Scientist: The target is the Fe2OG dioxygenase domain of probable prolyl 4-hydroxylase 6 from Arabidopsis thaliana: NGEALQILHYENGQKYDPHFDYFYDKKALELGGHRIATVLMYLSNVTKGGETVFPNWKGKTPQLKDDSWSKCAKQGYAVKPRKGDALLFFNLHLNGTTDPNSLHGSCPVIEGEKWSATRWIHV

The starting antibody Fv, numbered sequentially along its heavy (HC) and light (LC) chains, is: VH: QVQLVQSGAEVKKPGASVKVSCKASGYTDDNNYIHWVRQAPGQGLEWMGYIFEHGYWTKYHQNFKDRVTMTRDTSISTAYMELSRLRSDDTAVYYCARDIGPRGGNHAFAYWGQGTTVTVSS VL: DIVMSQSPSSLSASVGDRVTITCKSSQSLYNSSFLGQELAWYQQKPGKSPKLLIYWASDLQSGVPDRFSGSGSGTDFTLTISSLQPEDFATYYCQQGLNGHTFGQGTKLEIK

Modelled complex:
Amino acid sequence: NGEALQILHYENGQKYDPHFDYFYDKKALELGGHRIATVLMYLSNVTKGGETVFPNWKGKTPQLKDDSWSKCAKQGYAVKPRKGDALLFFNLHLNGTTDPNSLHGSCPVIEGEKWSATRWIHV
Amino acid sequence: QVQLVQSGAEVKKPGASVKVSCKASGYTDDNNYIHWVRQAPGQGLEWMGYIFEHGYWTKYHQNFKDRVTMTRDTSISTAYMELSRLRSDDTAVYYCARDIGPRGGNHAFAYWGQGTTVTVSS
Amino acid sequence: DIVMSQSPSSLSASVGDRVTITCKSSQSLYNSSFLGQELAWYQQKPGKSPKLLIYWASDLQSGVPDRFSGSGSGTDFTLTISSLQPEDFATYYCQQGLNGHTFGQGTKLEIK
């Protein structure tokens, strides 16, 4: 019971504010459970901006970010979109509880455009 | 139990600024947007914007974006809304509000502060 | 902004009546990323903060009596109170959450 592949397109200045992909409300749980994992596929290169950022991520190794990263990307662990790359992250812990570290957003596109595809894996 | 407690009433002159605080307690969910909504006397509800608790992420309604600043101090679980260059039509009750939790965002407001009356008069 | 229009602006009713309030949006409120209609209903009494009744168009908020119900999709939404109680006399607002937030102008429900 998967969802259809979602295609997103971001023009200059567009963003997607931080959010979780998992559901916690009764209606979504009745529709087949949680989105346990997200696969985010980058379909284009973005000249500047458009990074995927995880504001709550508590990784052990800090990222070094030079001027090629947007100011938004400096707000957490970030991934630059590169055509053909995919990002997999889990929305739930192994015990099935929600993972706050999966909070993520798409930084504003500063130069270029961003195309991405998202597929959610359900339990 | 979630509670949102706002700072007290303010009287201001045109051209001044006001900063309203909203202290949250009892909240443990994974998603924490603080919204600001105002209501002029005898009028409906007008959304002003939000700030996400853990970051600098904000969104301001276009009517306020050049006059409003939303900030927070996570060490005391408090959000702030500052509105500058006040005019008489900014007289209203200002509410903070929080969403109902997950489905990925800032959807509907289950928790509201008690409101802060701001009066702007010459 | 997505414009939210409520109808009627006011109405009078008696305890026990069935009441229907409608809300129309200038564009569809369906959000495919979250599988839902970004529409909520609030009740507000004079001098009080709004109280959430319904979210996702039809989901009843915890602690709200089941005489309240919501329905609709796309651009057309309805709040229904099946048997009006004395405490239900208030102003009711719909709210979209798809692109920022916009409230309808309100519907004042008065005792007849």

All structures and outcomes here are computed predictions, untested by experiment.

What does HC R103T in CDR-H3 do?

Colleague: Predicted affinity is essentially unchanged. The arginine only grazes target Y22 and F23, while threonine rests against target F20 and Y22 and hydrogen bonds to Y22. The closer fit brings no clear benefit, so the starting design remains the current lead.

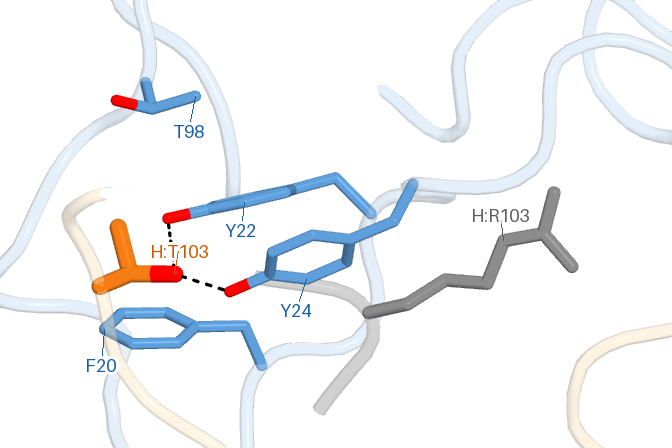
HC R103T near target F20, Y22 and Y24, with the old binder overlaid on the new pose, the old side chain gray, the new orange and target residues blue. Dashes in these pictures mark polar contacts in a single prediction; the text follows the consensus of the predictions, so the two can differ.

Scientist: What about HC Y56V + LC F34V, in CDR-H2 and CDR-L1?

Colleague: This mutant underperforms in silico and is dropped. HC Y56 lies against target C72 and Q75, and LC F34 against target H19. Valines may be too short to replace those rings, but the mutant cannot be placed reliably, and neither mutation can be blamed alone.

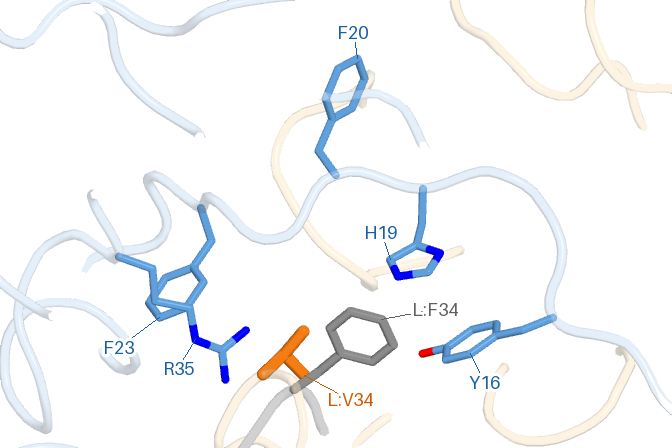
LC F34V with target Y16, H19, F20, F23 and R35.

Scientist: And HC Y33R in CDR-H1?

Colleague: Predicted affinity falls, so tyrosine stays. It hydrogen bonds to the backbone of target P18, and a flexible, charged arginine may not reproduce that geometry. The mutant's pose is too uncertain to confirm this.

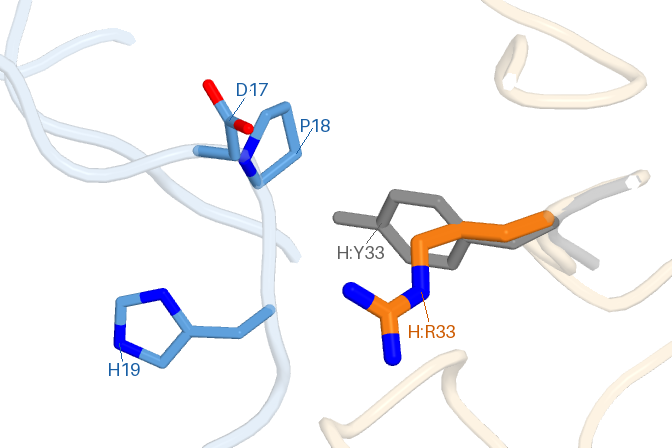
HC Y33R overlaid on the earlier pose, beside target D17, P18 and H19.

Scientist: How does HC R103Q fare?

Colleague: It ties with the current lead in silico and is not kept. Glutamine trades arginine's glancing contacts for packing against target F20 and Y22, and LC D59 gains a salt bridge to target K27, without evident advantage.

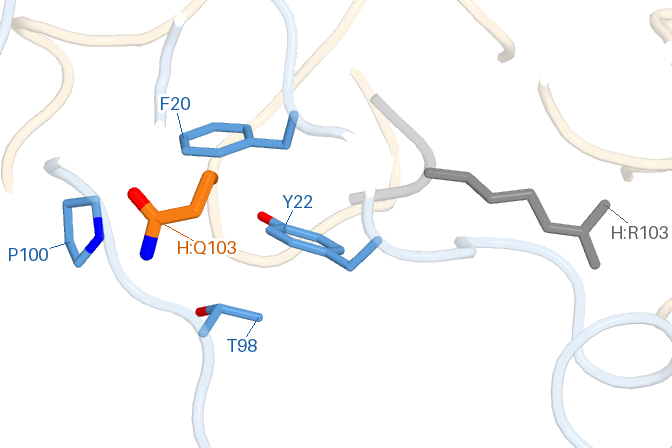
HC R103Q near target F20 and Y22, with the old binder overlaid on the new pose.

Scientist: What happens with HC G55I in CDR-H2?

Colleague: It is predicted to stabilize the complex and becomes the current lead. Glycine has no lasting contact, whereas isoleucine reaches target P55 and Q75, probably helping by burying nonpolar surface. HC Y56 loses its packing against Q75, but HC Y33 now lies against target D17, and HC W57 hydrogen bonds to D17 and touches target C107.

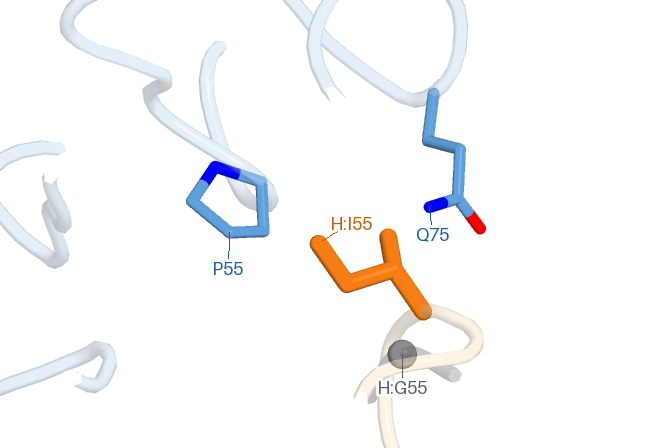
HC G55I beside target P55 and Q75.

Scientist: And LC L35M in CDR-L1?

Colleague: Predicted affinity holds level, so leucine stays. Both side chains nestle against target F23 and L31, suggesting that either hydrophobic shape suits this patch.

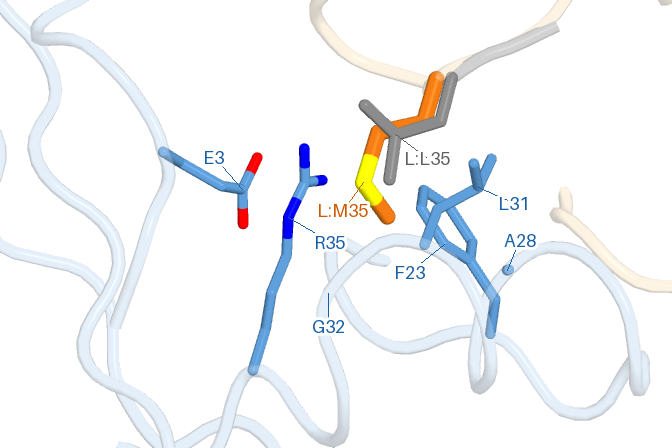
LC L35M near target F23, A28 and L31.

Scientist: What does HC F52L in CDR-H2 do?

Colleague: It is predicted to destabilize the complex and is discarded. Phenylalanine spans target P18 and L103. Leucine keeps P18 but exchanges L103 for target P55, and HC Y33 loses its packing against target D17. The broad ring probably fills this space better.

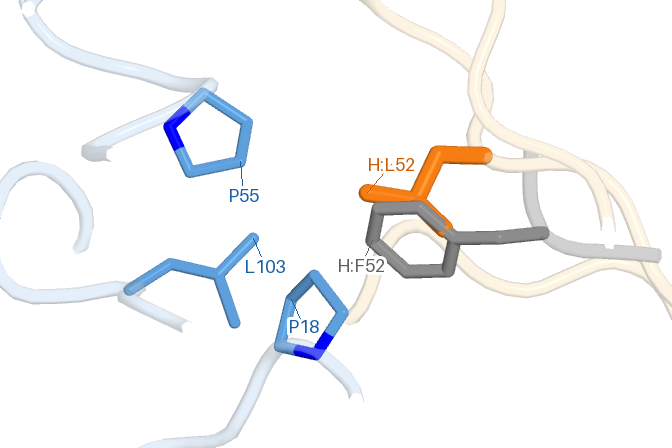
HC F52L among target P18, P55 and L103.

Scientist: What about HC R103T, now alongside HC I55?

Colleague: Predicted affinity rises, making this the current lead. In this background, arginine lies along target F23, D25 and A28 and forms a salt bridge with D25, while threonine sits against target Y24. Elsewhere, HC N31 gains a hydrogen bond to target N56, HC H54 bonds to the backbone of target P55, and LC L35 meets target E3. The smaller residue may let the antibody settle differently. Since the same mutation is neutral in the starting design, its benefit seems to depend on HC I55.

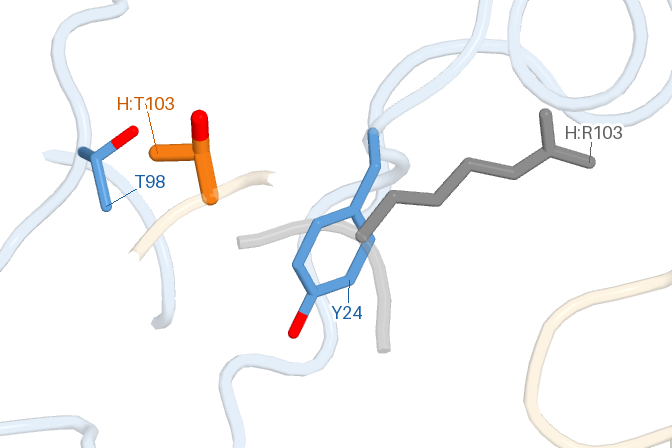
HC R103T near target Y24 and T98, with the old binder overlaid on the new pose.

Scientist: How about HC H54N + LC D59S, in CDR-H2 and CDR-L2?

Colleague: The pair outperforms the current lead in silico and replaces it. HC N54 keeps histidine's hydrogen bond to target N56 but gives up its contacts with target P55. LC D59 puts a negative charge near target D25, whereas serine hydrogen bonds to it. Relief of that repulsion is a plausible cause, though neither mutation is assessed alone.

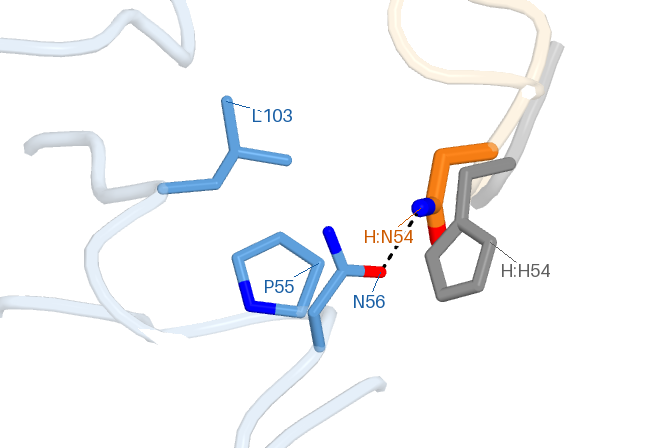
HC H54N with target P55, N56 and L103.

Scientist: And HC T58V + LC S58G, in those same loops?

Colleague: Predicted affinity hardly moves, and neither is kept. HC 58 bonds to target K15 through its own backbone, which valine preserves. LC G58 loses serine's hydrogen bonds to target K27, suggesting that they contribute little.

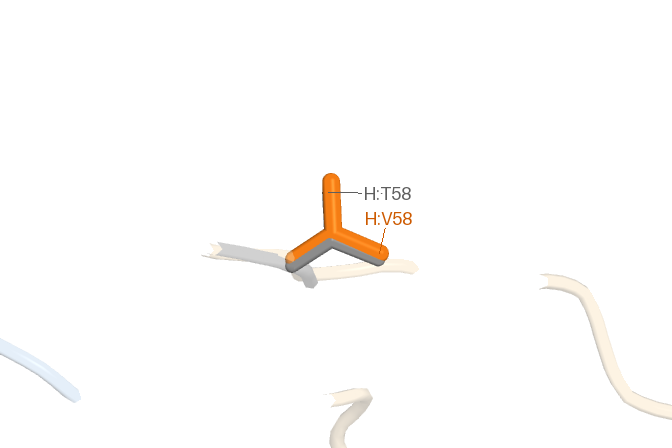
HC T58V, with no target residue close enough to draw.

Scientist: What comes of HC Y33H + LC S59F?

Colleague: Predicted affinity falls sharply, so the current lead stands. Histidine only skims target D17 and P18, losing tyrosine's packing and hydrogen bond. Phenylalanine gives up serine's bond to target D25 and lies against target K27, A28 and L31. Other LC contacts form, but HC N106 loses its bond to target D17, as does LC S33 to target Y16. The added packing apparently cannot replace this polar network, though each mutation's share is unknown.

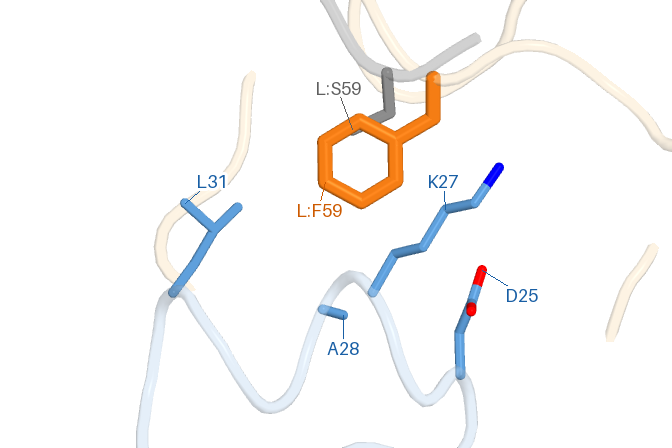
LC S59F with target D25, K27, A28 and L31.

Scientist: How does LC S58Q compare?

Colleague: It performs about equally in silico, so serine stays. Glutamine leans on target K27 instead of hydrogen bonding to it, again suggesting that those bonds are dispensable.

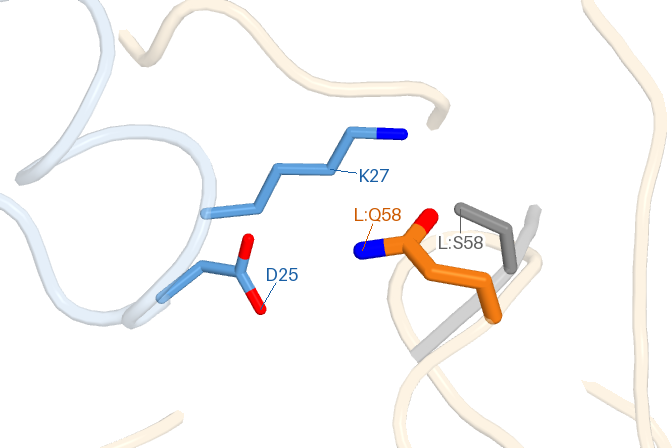
LC S58Q near target D25 and K27.

Scientist: What about HC T103S + LC S33H?

Colleague: The complex is predicted to be about as stable as before, and neither carries forward. HC S103, like threonine in the current lead, only brushes target F20 and Y24. In CDR-L1, histidine exchanges serine's hydrogen bonds to target Q6 and Y16 for bonds to target H19 and D21. It also packs against target H19 and W120 and keeps the backbone bond to target R35. Gains and losses may cancel.

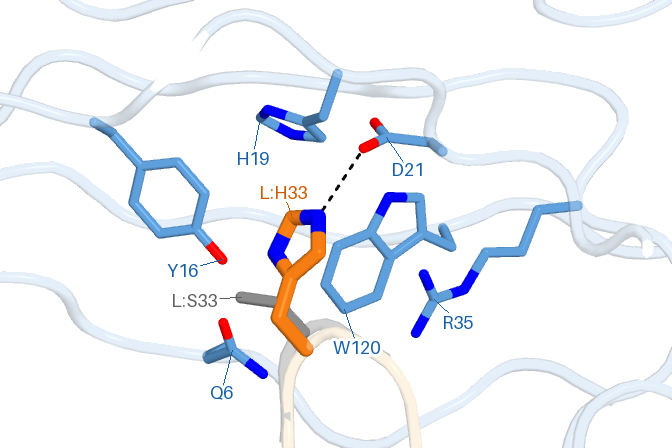
LC S33H among target Q6, Y16, H19, D21, R35 and W120.

Scientist: And HC I55N + HC T58Y?

Colleague: This mutant underperforms in silico and is set aside. Asparagine loses isoleucine's packing against target P55 and Q75, and tyrosine makes only faint contact with target K15 and D17, without the backbone bond. HC N31 and Y56 gain contacts, but HC Y33 and Y50 stop packing against target D17, and HC N54 loses its bond to target N56. This fits a nonpolar preference at HC 55, although the bulky tyrosine could also be responsible.

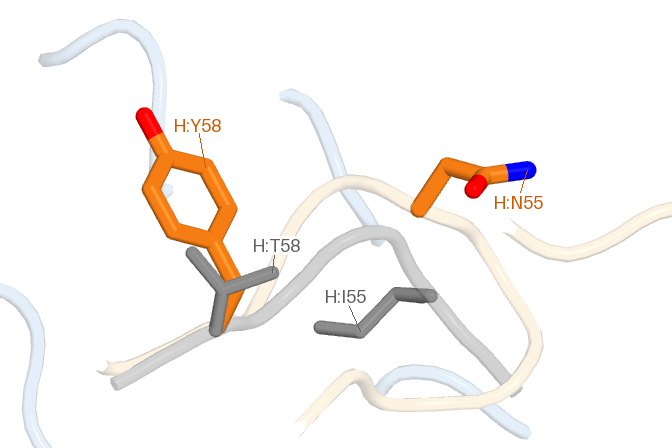
HC I55N + HC T58Y, with the old binder overlaid on the new pose and no target residue near enough to show.

Scientist: What does HC T103S + LC L98Y do?

Colleague: Predicted affinity is much the same, leaving the current lead in place. Serine settles against target Y24, which threonine only grazes. At LC 98 in CDR-L3, neither leucine nor tyrosine consistently reaches the target.

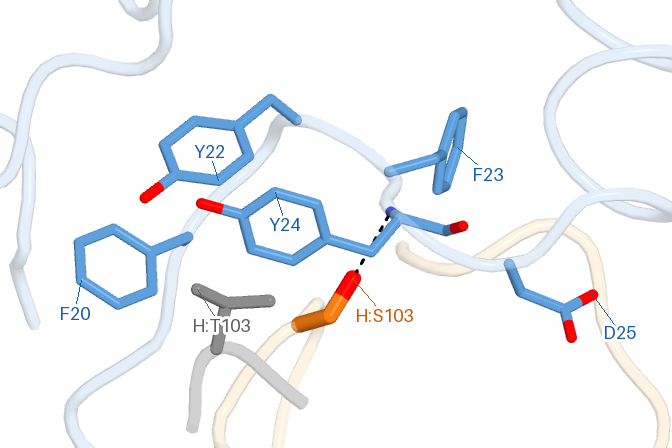
HC T103S near target F20, Y22 and Y24.

Scientist: Which design is best overall?

Colleague: The one carrying HC H54N + HC G55I + HC R103T + LC D59S. It far outperforms the start in silico and has a confidently predicted interface: VH: QVQLVQSGAEVKKPGASVKVSCKASGYTDDNNYIHWVRQAPGQGLEWMGYIFENIYWTKYHQNFKDRVTMTRDTSISTAYMELSRLRSDDTAVYYCARDIGPTGGNHAFAYWGQGTTVTVSS VL: DIVMSQSPSSLSASVGDRVTITCKSSQSLYNSSFLGQELAWYQQKPGKSPKLLIYWASSLQSGVPDRFSGSGSGTDFTLTISSLQPEDFATYYCQQGLNGHTFGQGTKLEIK

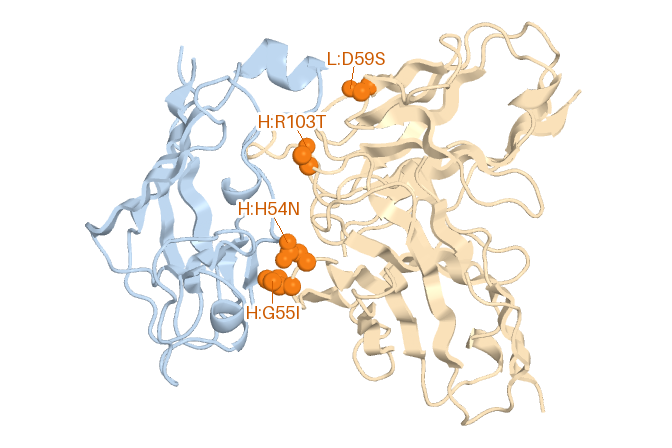
The whole final complex, with the target pale blue, the binder pale orange and side chains that differ from the start as orange spheres.

Scientist: So what does this target want from a binder?

Colleague: The predictions favor aromatic residues around target D17 and P18, supplied by HC Y33, Y50, F52 and W57, although the roles of HC Y50 and W57 rest on contacts alone. They favor a hydrophobic side chain at HC 55 against target P55 and Q75 and, with that present, a small polar residue at HC 103. Neutral hydrogen bonding partners at HC 54 and LC 59, facing target N56 and D25, are favored as a pair. LC F34 covers target H19, and either leucine or methionine at LC 35 suits target F23. LC 33, 58 and 98 appear more tolerant.

The predictions argue against replacing HC Y33 or shrinking HC F52. Less directly, from paired mutations, they discourage trimming the rings at HC 56 and LC 34, making HC 55 polar, or placing a negative charge beside target D25.